# Side-chain requirements of a minibinder against the UPF0237 protein SSUBM407_0266

The starting design was a minibinder of 71 residues that laid its second and third helices across the strands of its target, the bacterial UPF0237 protein SSUBM407_0266. All structures and binding effects described here came from computation, not experiment.

Target sequence: MKAIVTVVGKDKSGIVAGVATKIAELGLNIDDISQTVLDEYFTMMAVVSSDEKKDFTKLRAELEAYGQALNVKINIQSAAIFDAMHNL

Starting design: SSSLSIDSVIAGYSPEDQKIIKALWKTFKRKPKHKVPGLDDDDDDDDEETEARYLRTFSQLLRASGMFPVQ

Backbone model:
Amino acid sequence: MKAIVTVVGKDKSGIVAGVATKIAELGLNIDDISQTVLDEYFTMMAVVSSDEKKDFTKLRAELEAYGQALNVKINIQSAAIFDAMHNL
Amino acid sequence: SSSLSIDSVIAGYSPEDQKIIKALWKTFKRKPKHKVPGLDDDDDDDDEETEARYLRTFSQLLRASGMFPVQ
């Protein structure tokens, strides 16, 4: 399975490391990661994958709850919804 | 006209959210995938279509994410 994790927040300190750790704890590999800082805002997108079948409802809930704890917004979307564009 | 642009994609969001979404667009385009030199030449006919395809995908991702309220 392949998915896109999106993170938006104001405080960059520790967010990349924390989110990457959470992704690993959920059993996902980070295949690609990109970020941009604009003023106080931090944005990140990561392409993640797993050889195992994952419950996206659970993944989304866990990442969103983790984001709330960090005061950032986190979303995960299956790459299957972008099947017309295999290489985001 | 005709062209899908980042400004048109974000026009329905608040001014603050538009700033954040433009930053996300830069992040989306800056995928670490490096264009292979030969593929850049193969994509010469599709450069504008490639940007438009990325923008369409980004727009769908943005709307599906639910991270930003729309009017």

In binder helix 2, L24 rested against target T6, V8, T43 and M45, while T27 and R30 made hydrogen bonds along the strand carrying target Q35 and T36. In helix 3, binder T57 and L61 met target F82. Beyond that helix, binder M67 lay among target T6, V8, K73 and N75. This design served as the first lead, and all edits refer to binder positions.

## The loops and the helical core

The first variant combined S1->D, T57->Y and M67->L, and was predicted to leave the stability of the complex about unchanged. Leucine kept the backbone hydrogen bond to target K73 but, being shorter than methionine, no longer reached target V8. Y57 retained target F82 while giving up M85 and L88, and binder P37 picked up target K2 and A79. Position 1 stayed clear of the interface. Gains and losses may have balanced, and the edits were not kept.

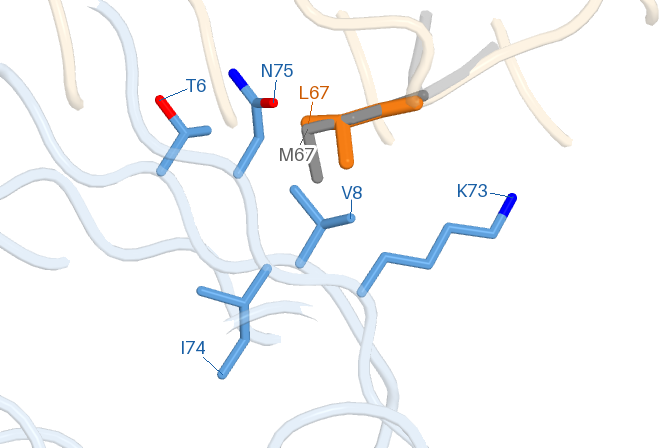
M67->L beside target T6, V8, K73 and N75, with the old side chain in gray, the new one in orange and target residues in blue. These views use one predicted model apiece and draw its polar contacts as dashes; the text follows the consensus of the predictions, so the two can differ.

K31->Y with Y54->W was predicted neither to stabilize nor to destabilize the complex appreciably. Where lysine had only grazed target D32 and S34, tyrosine lay against target D32, M45 and V47 and hydrogen-bonded to the V47 backbone. Position 54 made no lasting contact, and binder M67 lost target V8. The fuller contacts at position 31 brought no evident net benefit, so the starting design remained the current lead.

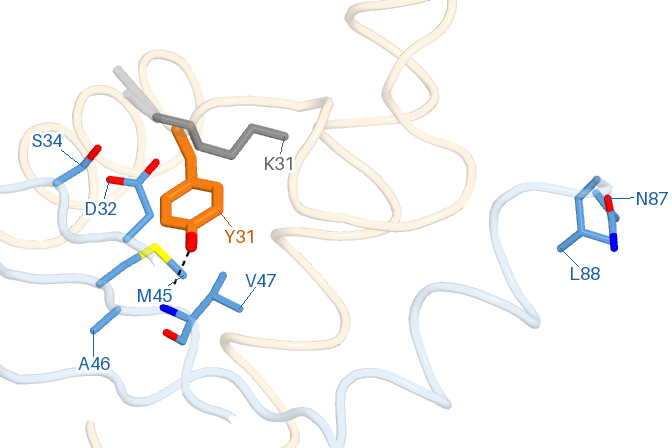
K31->Y with target D32, S34, M45 and V47.

Together, L24->V, F28->D and L61->I were predicted to destabilize the complex severely. The original side chains had all converged on target M45, whereas the variant could not be placed reliably on the target. A charge in this hydrophobic cluster, along with β-branched residues less suited to helices, probably disrupted the core, although no single edit could be blamed.

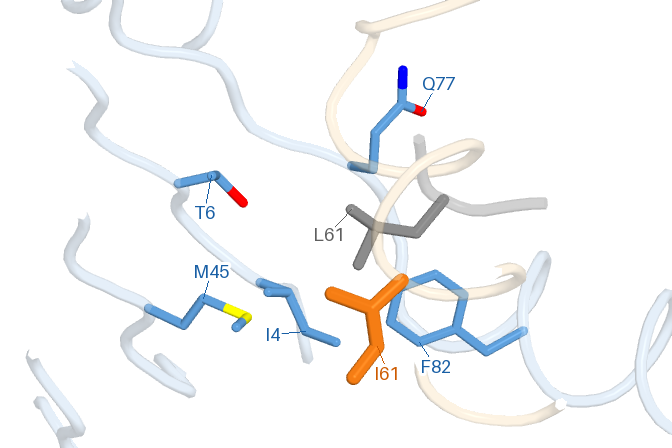
L61->I with target I4, T6, M45, Q77 and F82.

The variant carrying E16->I, P32->F and M67->H was predicted to destabilize the complex. I16 firmed up a marginal contact with target Y41, and F32 met target I4 and F82 in place of D32. H67 hydrogen-bonded to target T6 but lacked the former backbone bond to target K73. The binder also shifted, separating its A23, L24 and T27 from target L38, T6 and S34, respectively. That displacement may have outweighed the local gains.

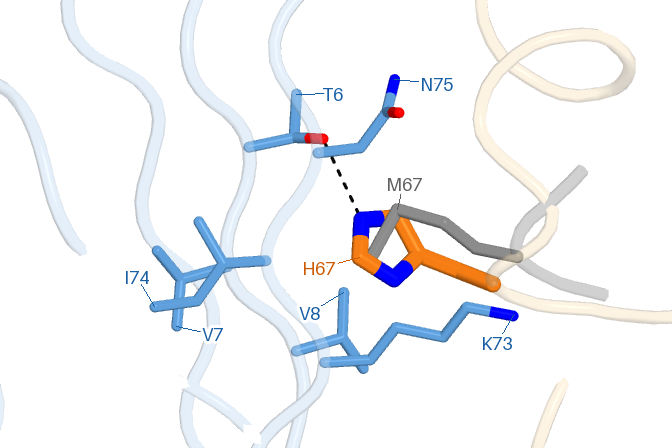
M67->H among target T6, V7, V8, K73 and I74.

## Helix 2 along the target strands

A23->I and R30->K were jointly predicted to stabilize the complex. Alanine had reached only target L38, but isoleucine spread across target T36, L38, Y41 and T43, with a backbone hydrogen bond to T43. Lysine preserved the bond to the target Q35 backbone and added one to target T36. Better filling of a partly hydrophobic surface and the extra polar contact could each have helped. Both edits were carried into the current lead.

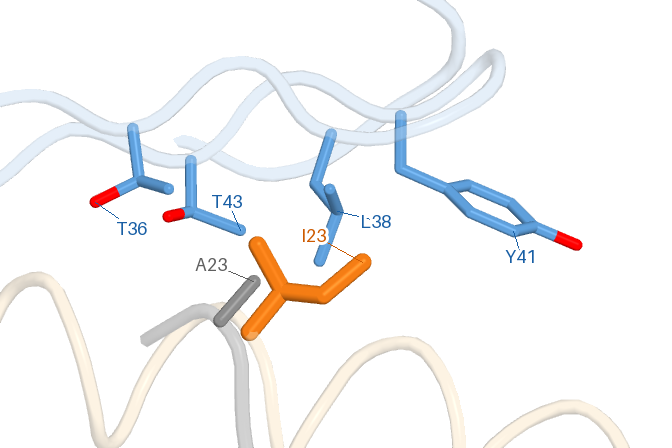
A23->I against target T36, L38, Y41 and T43.

Pairing T27->Q with K30->R was predicted to destabilize the complex relative to this new lead. Glutamine still hydrogen-bonded to target T36 and T43, but lost threonine's bond to the T36 backbone and its fit against target S34, Q35 and M44. Arginine made no persistent contact, and binder I23 lost target Y41. The longer residue at position 27 may have kept the helix from seating closely, and the pair was discarded.

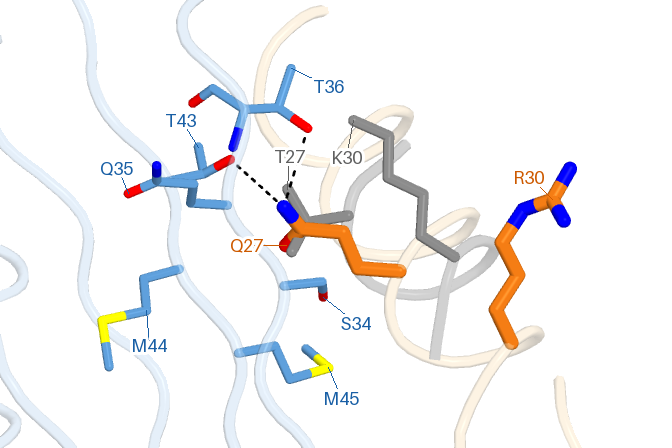
T27->Q and K30->R near target S34, Q35, T36, T43 and M45.

For I23->P, R56->P and Q60->F, the prediction was a large destabilization. No dependable binding arrangement emerged. Previously, I23 had covered the patch around target L38, Q60 had touched target M85, and R56 had lain outside the interface. Proline lacks the amide hydrogen that a helix needs, so placing it within each binding helix plausibly damaged the scaffold.

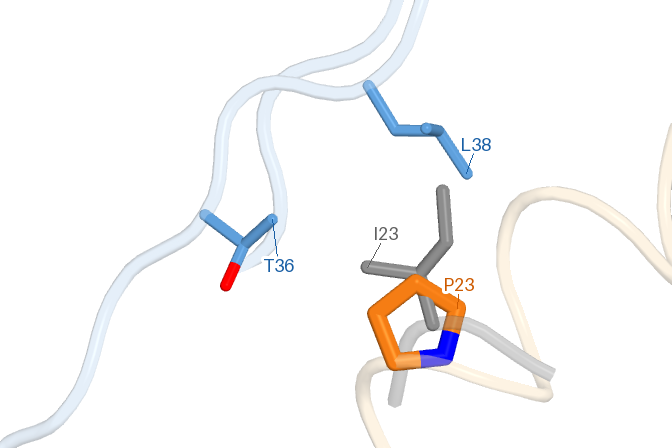
I23->P near target T36 and L38, with the old binder superimposed on the new pose.

## The central loop and helix 3

The combination of K31->L, T57->Y and S65->T was predicted to stabilize the complex. Leucine replaced a loosely engaged lysine and settled against target S34, M45 and V47, a largely nonpolar surface suited to an aliphatic side chain. Y57 added target I4 to the F82 contact, while T65 reproduced serine's interactions with target N75. Elsewhere, binder K35 gained a salt bridge to target D32 and binder T27 a backbone hydrogen bond to target S34, though binder I23 and L61 lost backbone bonds. Leucine was a plausible contributor but was not tested alone. All three edits entered the current lead.

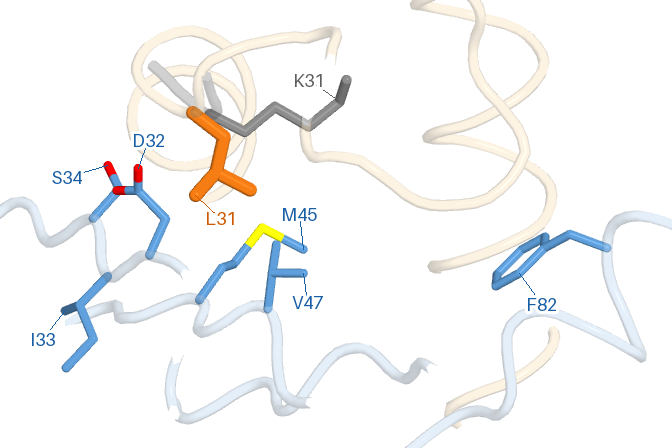
K31->L with target D32, S34, M45 and V47.

K30->T with L31->S was predicted to destabilize the complex. Both shorter side chains merely brushed target S34. Lysine's hydrogen bonds to target Q35 and T36 disappeared, as did leucine's cover over target M45 and V47. Small polar residues apparently lacked the reach for these roles, and neither was retained.

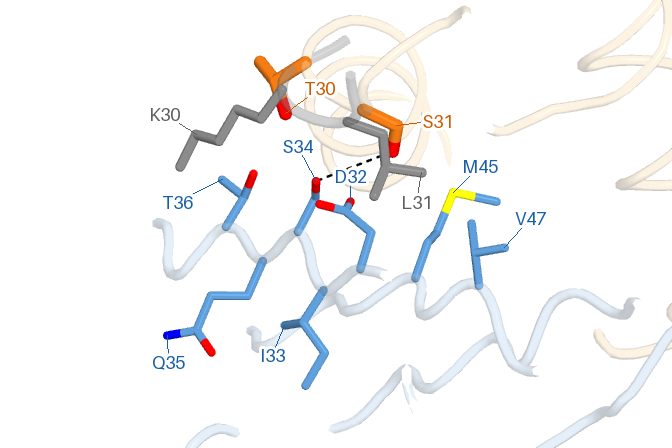
L31->S and K30->T near target S34, Q35, T36, M45 and V47.

## The terminal loop and the helix faces

Introducing S2->P and M67->F was predicted to stabilize the complex. Phenylalanine kept methionine's neighbours, target T6, V8, K73, I74 and N75, along with the backbone hydrogen bond to K73. Binder P37 gained target A3, while binder T65 lost its hydrogen bond to target N75. Since position 2 stayed out of contact, a better fit of the rigid aromatic ring seemed the likelier cause, although an indirect effect of proline could not be excluded. This variant became the current lead.

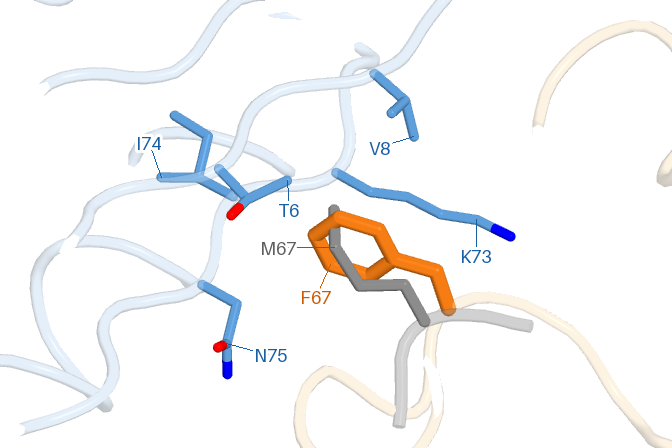
M67->F among target T6, V8, K73, I74 and N75.

A destabilized complex was predicted for I23->G, K30->R and K35->L. Glycine made a backbone hydrogen bond to target T43 but surrendered all of isoleucine's side-chain contacts, and binder T27 lost its bond to the target T36 backbone. Arginine here hydrogen-bonded to target S34, Q35 and T36, and L35 met target V47. The uncovered patch and glycine's weak helix propensity therefore offered the simplest explanation.

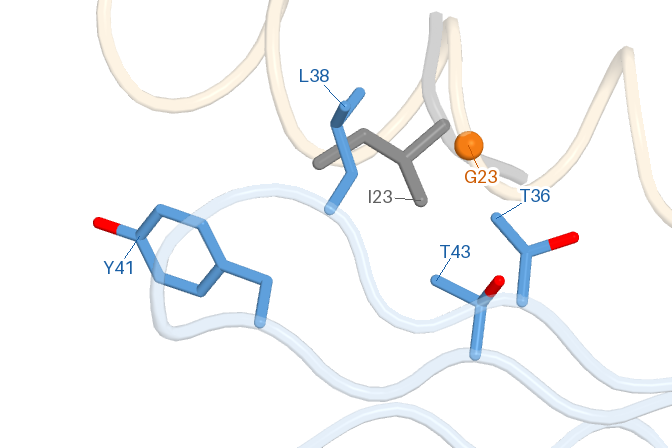
I23->G beside target T36, L38, Y41 and T43.

L24->Q, K30->L and L61->Y were predicted to destabilize the complex strongly. Glutamine brought a polar group into the core and lost target T6 and M45, while L30 could not replace lysine's hydrogen bonds. Y61 extended beyond target M45 and F82 to I4, T6 and Q77, hydrogen-bonding to T6, yet binder T27 again lost its bond to the target T36 backbone. Whether tyrosine did harm or simply failed to compensate remained unresolved.

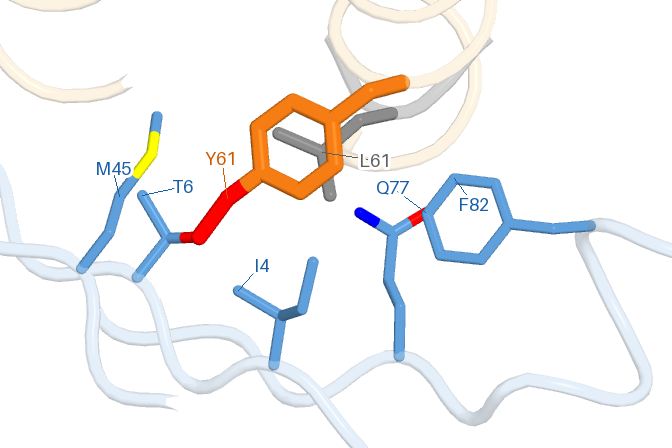
L61->Y with target I4, T6, M45, Q77 and F82.

## The periphery and the end of helix 3

S8->A and V70->P left the predicted stability essentially the same. Neither position engaged the target consistently before or after the change, which fitted the outcome. The current lead was retained.

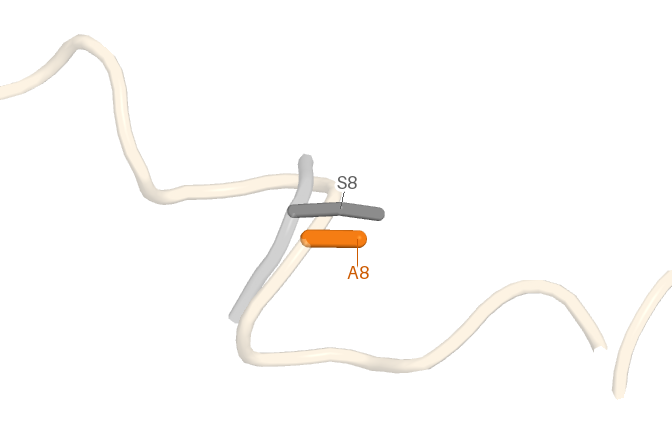
S8->A, with no target residue near enough to be drawn.

The pair Y57->F and T65->Q was predicted to destabilize the complex greatly. F57 stayed on target F82 and exchanged target M85 for I4. Glutamine left target N75 for T6 and V8, a surface already used by binder L24 and F67. Binder L24 lost target T6 and M45, and binder T27 its bond to the target T36 backbone, suggesting that the longer residue at position 65 crowded helix 2.

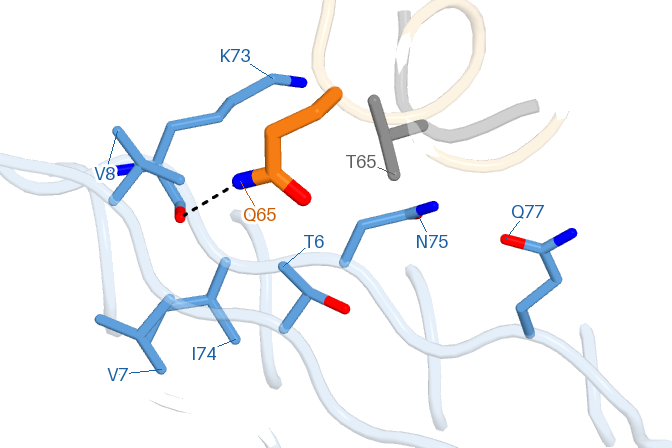
T65->Q near target T6, V8, N75 and Q77.

With K30->G and T65->H, a large destabilization was again predicted. Glycine removed lysine's hydrogen bonds to target Q35 and T36. Histidine kept target N75, spread onto target T6, V8, K73 and I74, and bonded to the T6 backbone. Although binder Y57 gained target Q77, binder L24 lost target T6, L61 lost target F82, and T27 lost its bond to the target T36 backbone. Crowding from position 65 again fitted the pattern, though glycine may have shared the responsibility.

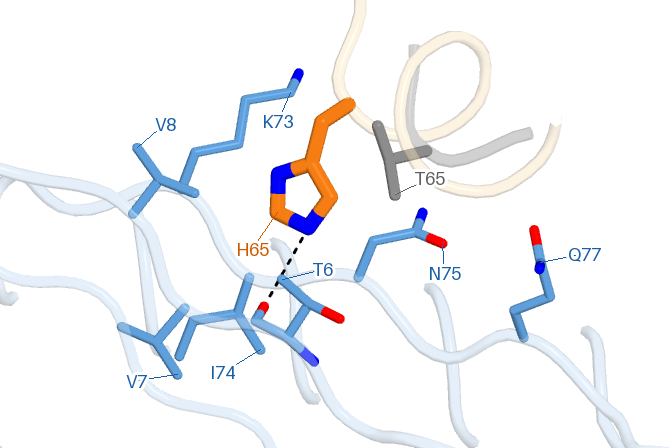
T65->H among target T6, V8, K73, I74 and N75.

## The polar centre and the F82 patch

T27->N combined with Y57->R was predicted to destabilize the complex. Like glutamine earlier, asparagine kept hydrogen bonds to target T36 and T43 but lost the bond to the T36 backbone and the contacts with target Q35 and M44. R57 held target F82 but not M85. A new salt bridge between binder K19 and target D39 evidently did not make up the difference. Threonine's compact pairing of hydroxyl and methyl groups seemed to suit this site better than either amide.

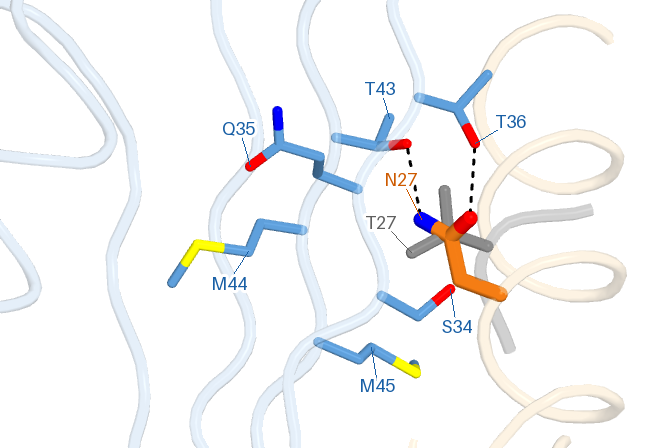
T27->N with target S34, Q35, T36, T43, M44 and M45.

## The assembled interface

The best design overall carried S2->P, A23->I, R30->K, K31->L, T57->Y, S65->T and M67->F. Together these edits were predicted to stabilize the complex greatly relative to the start, and the interface was modelled with confidence.

Final design: SPSLSIDSVIAGYSPEDQKIIKILWKTFKKLPKHKVPGLDDDDDDDDEETEARYLRYFSQLLRATGFFPVQ

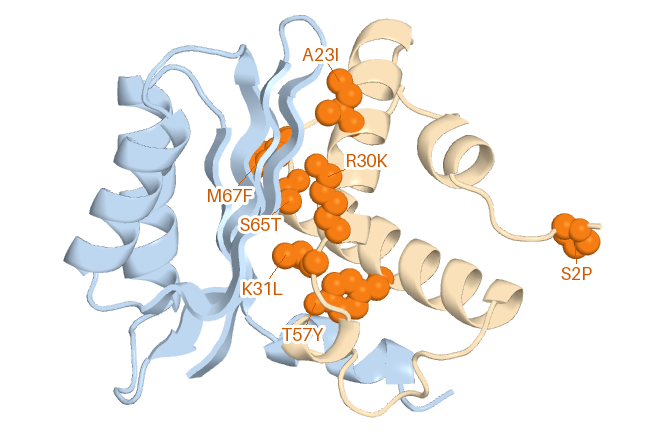
The whole final complex, with the target in pale blue, the binder in pale orange and side chains that differ from the start as orange spheres.

Because the edits came in groups, preferences at single positions remained inferences. The predictions favoured a hydrophobic core of binder L24, F28 and L61 over target M45, extended by aliphatic residues: isoleucine at position 23 against target L38 and Y41, and leucine at 31 beside target S34 and M45. Along the target strand from S34 to T36, they favoured a compact threonine at binder position 27 and a long hydrogen-bond donor, lysine, at 30. They also favoured phenylalanine at 67 between target V8 and K73 and a small serine or threonine at 65 beside target N75, while accommodating tyrosine at 57 on target F82.

The predictions disfavoured polar or charged replacements in the core, proline or glycine within the binding helices, amides at 27, short side chains at 30 and 31, and bulk at 65. Added contacts did not pay when they came at the expense of the close fit of binder L24 and T27 against the target strands.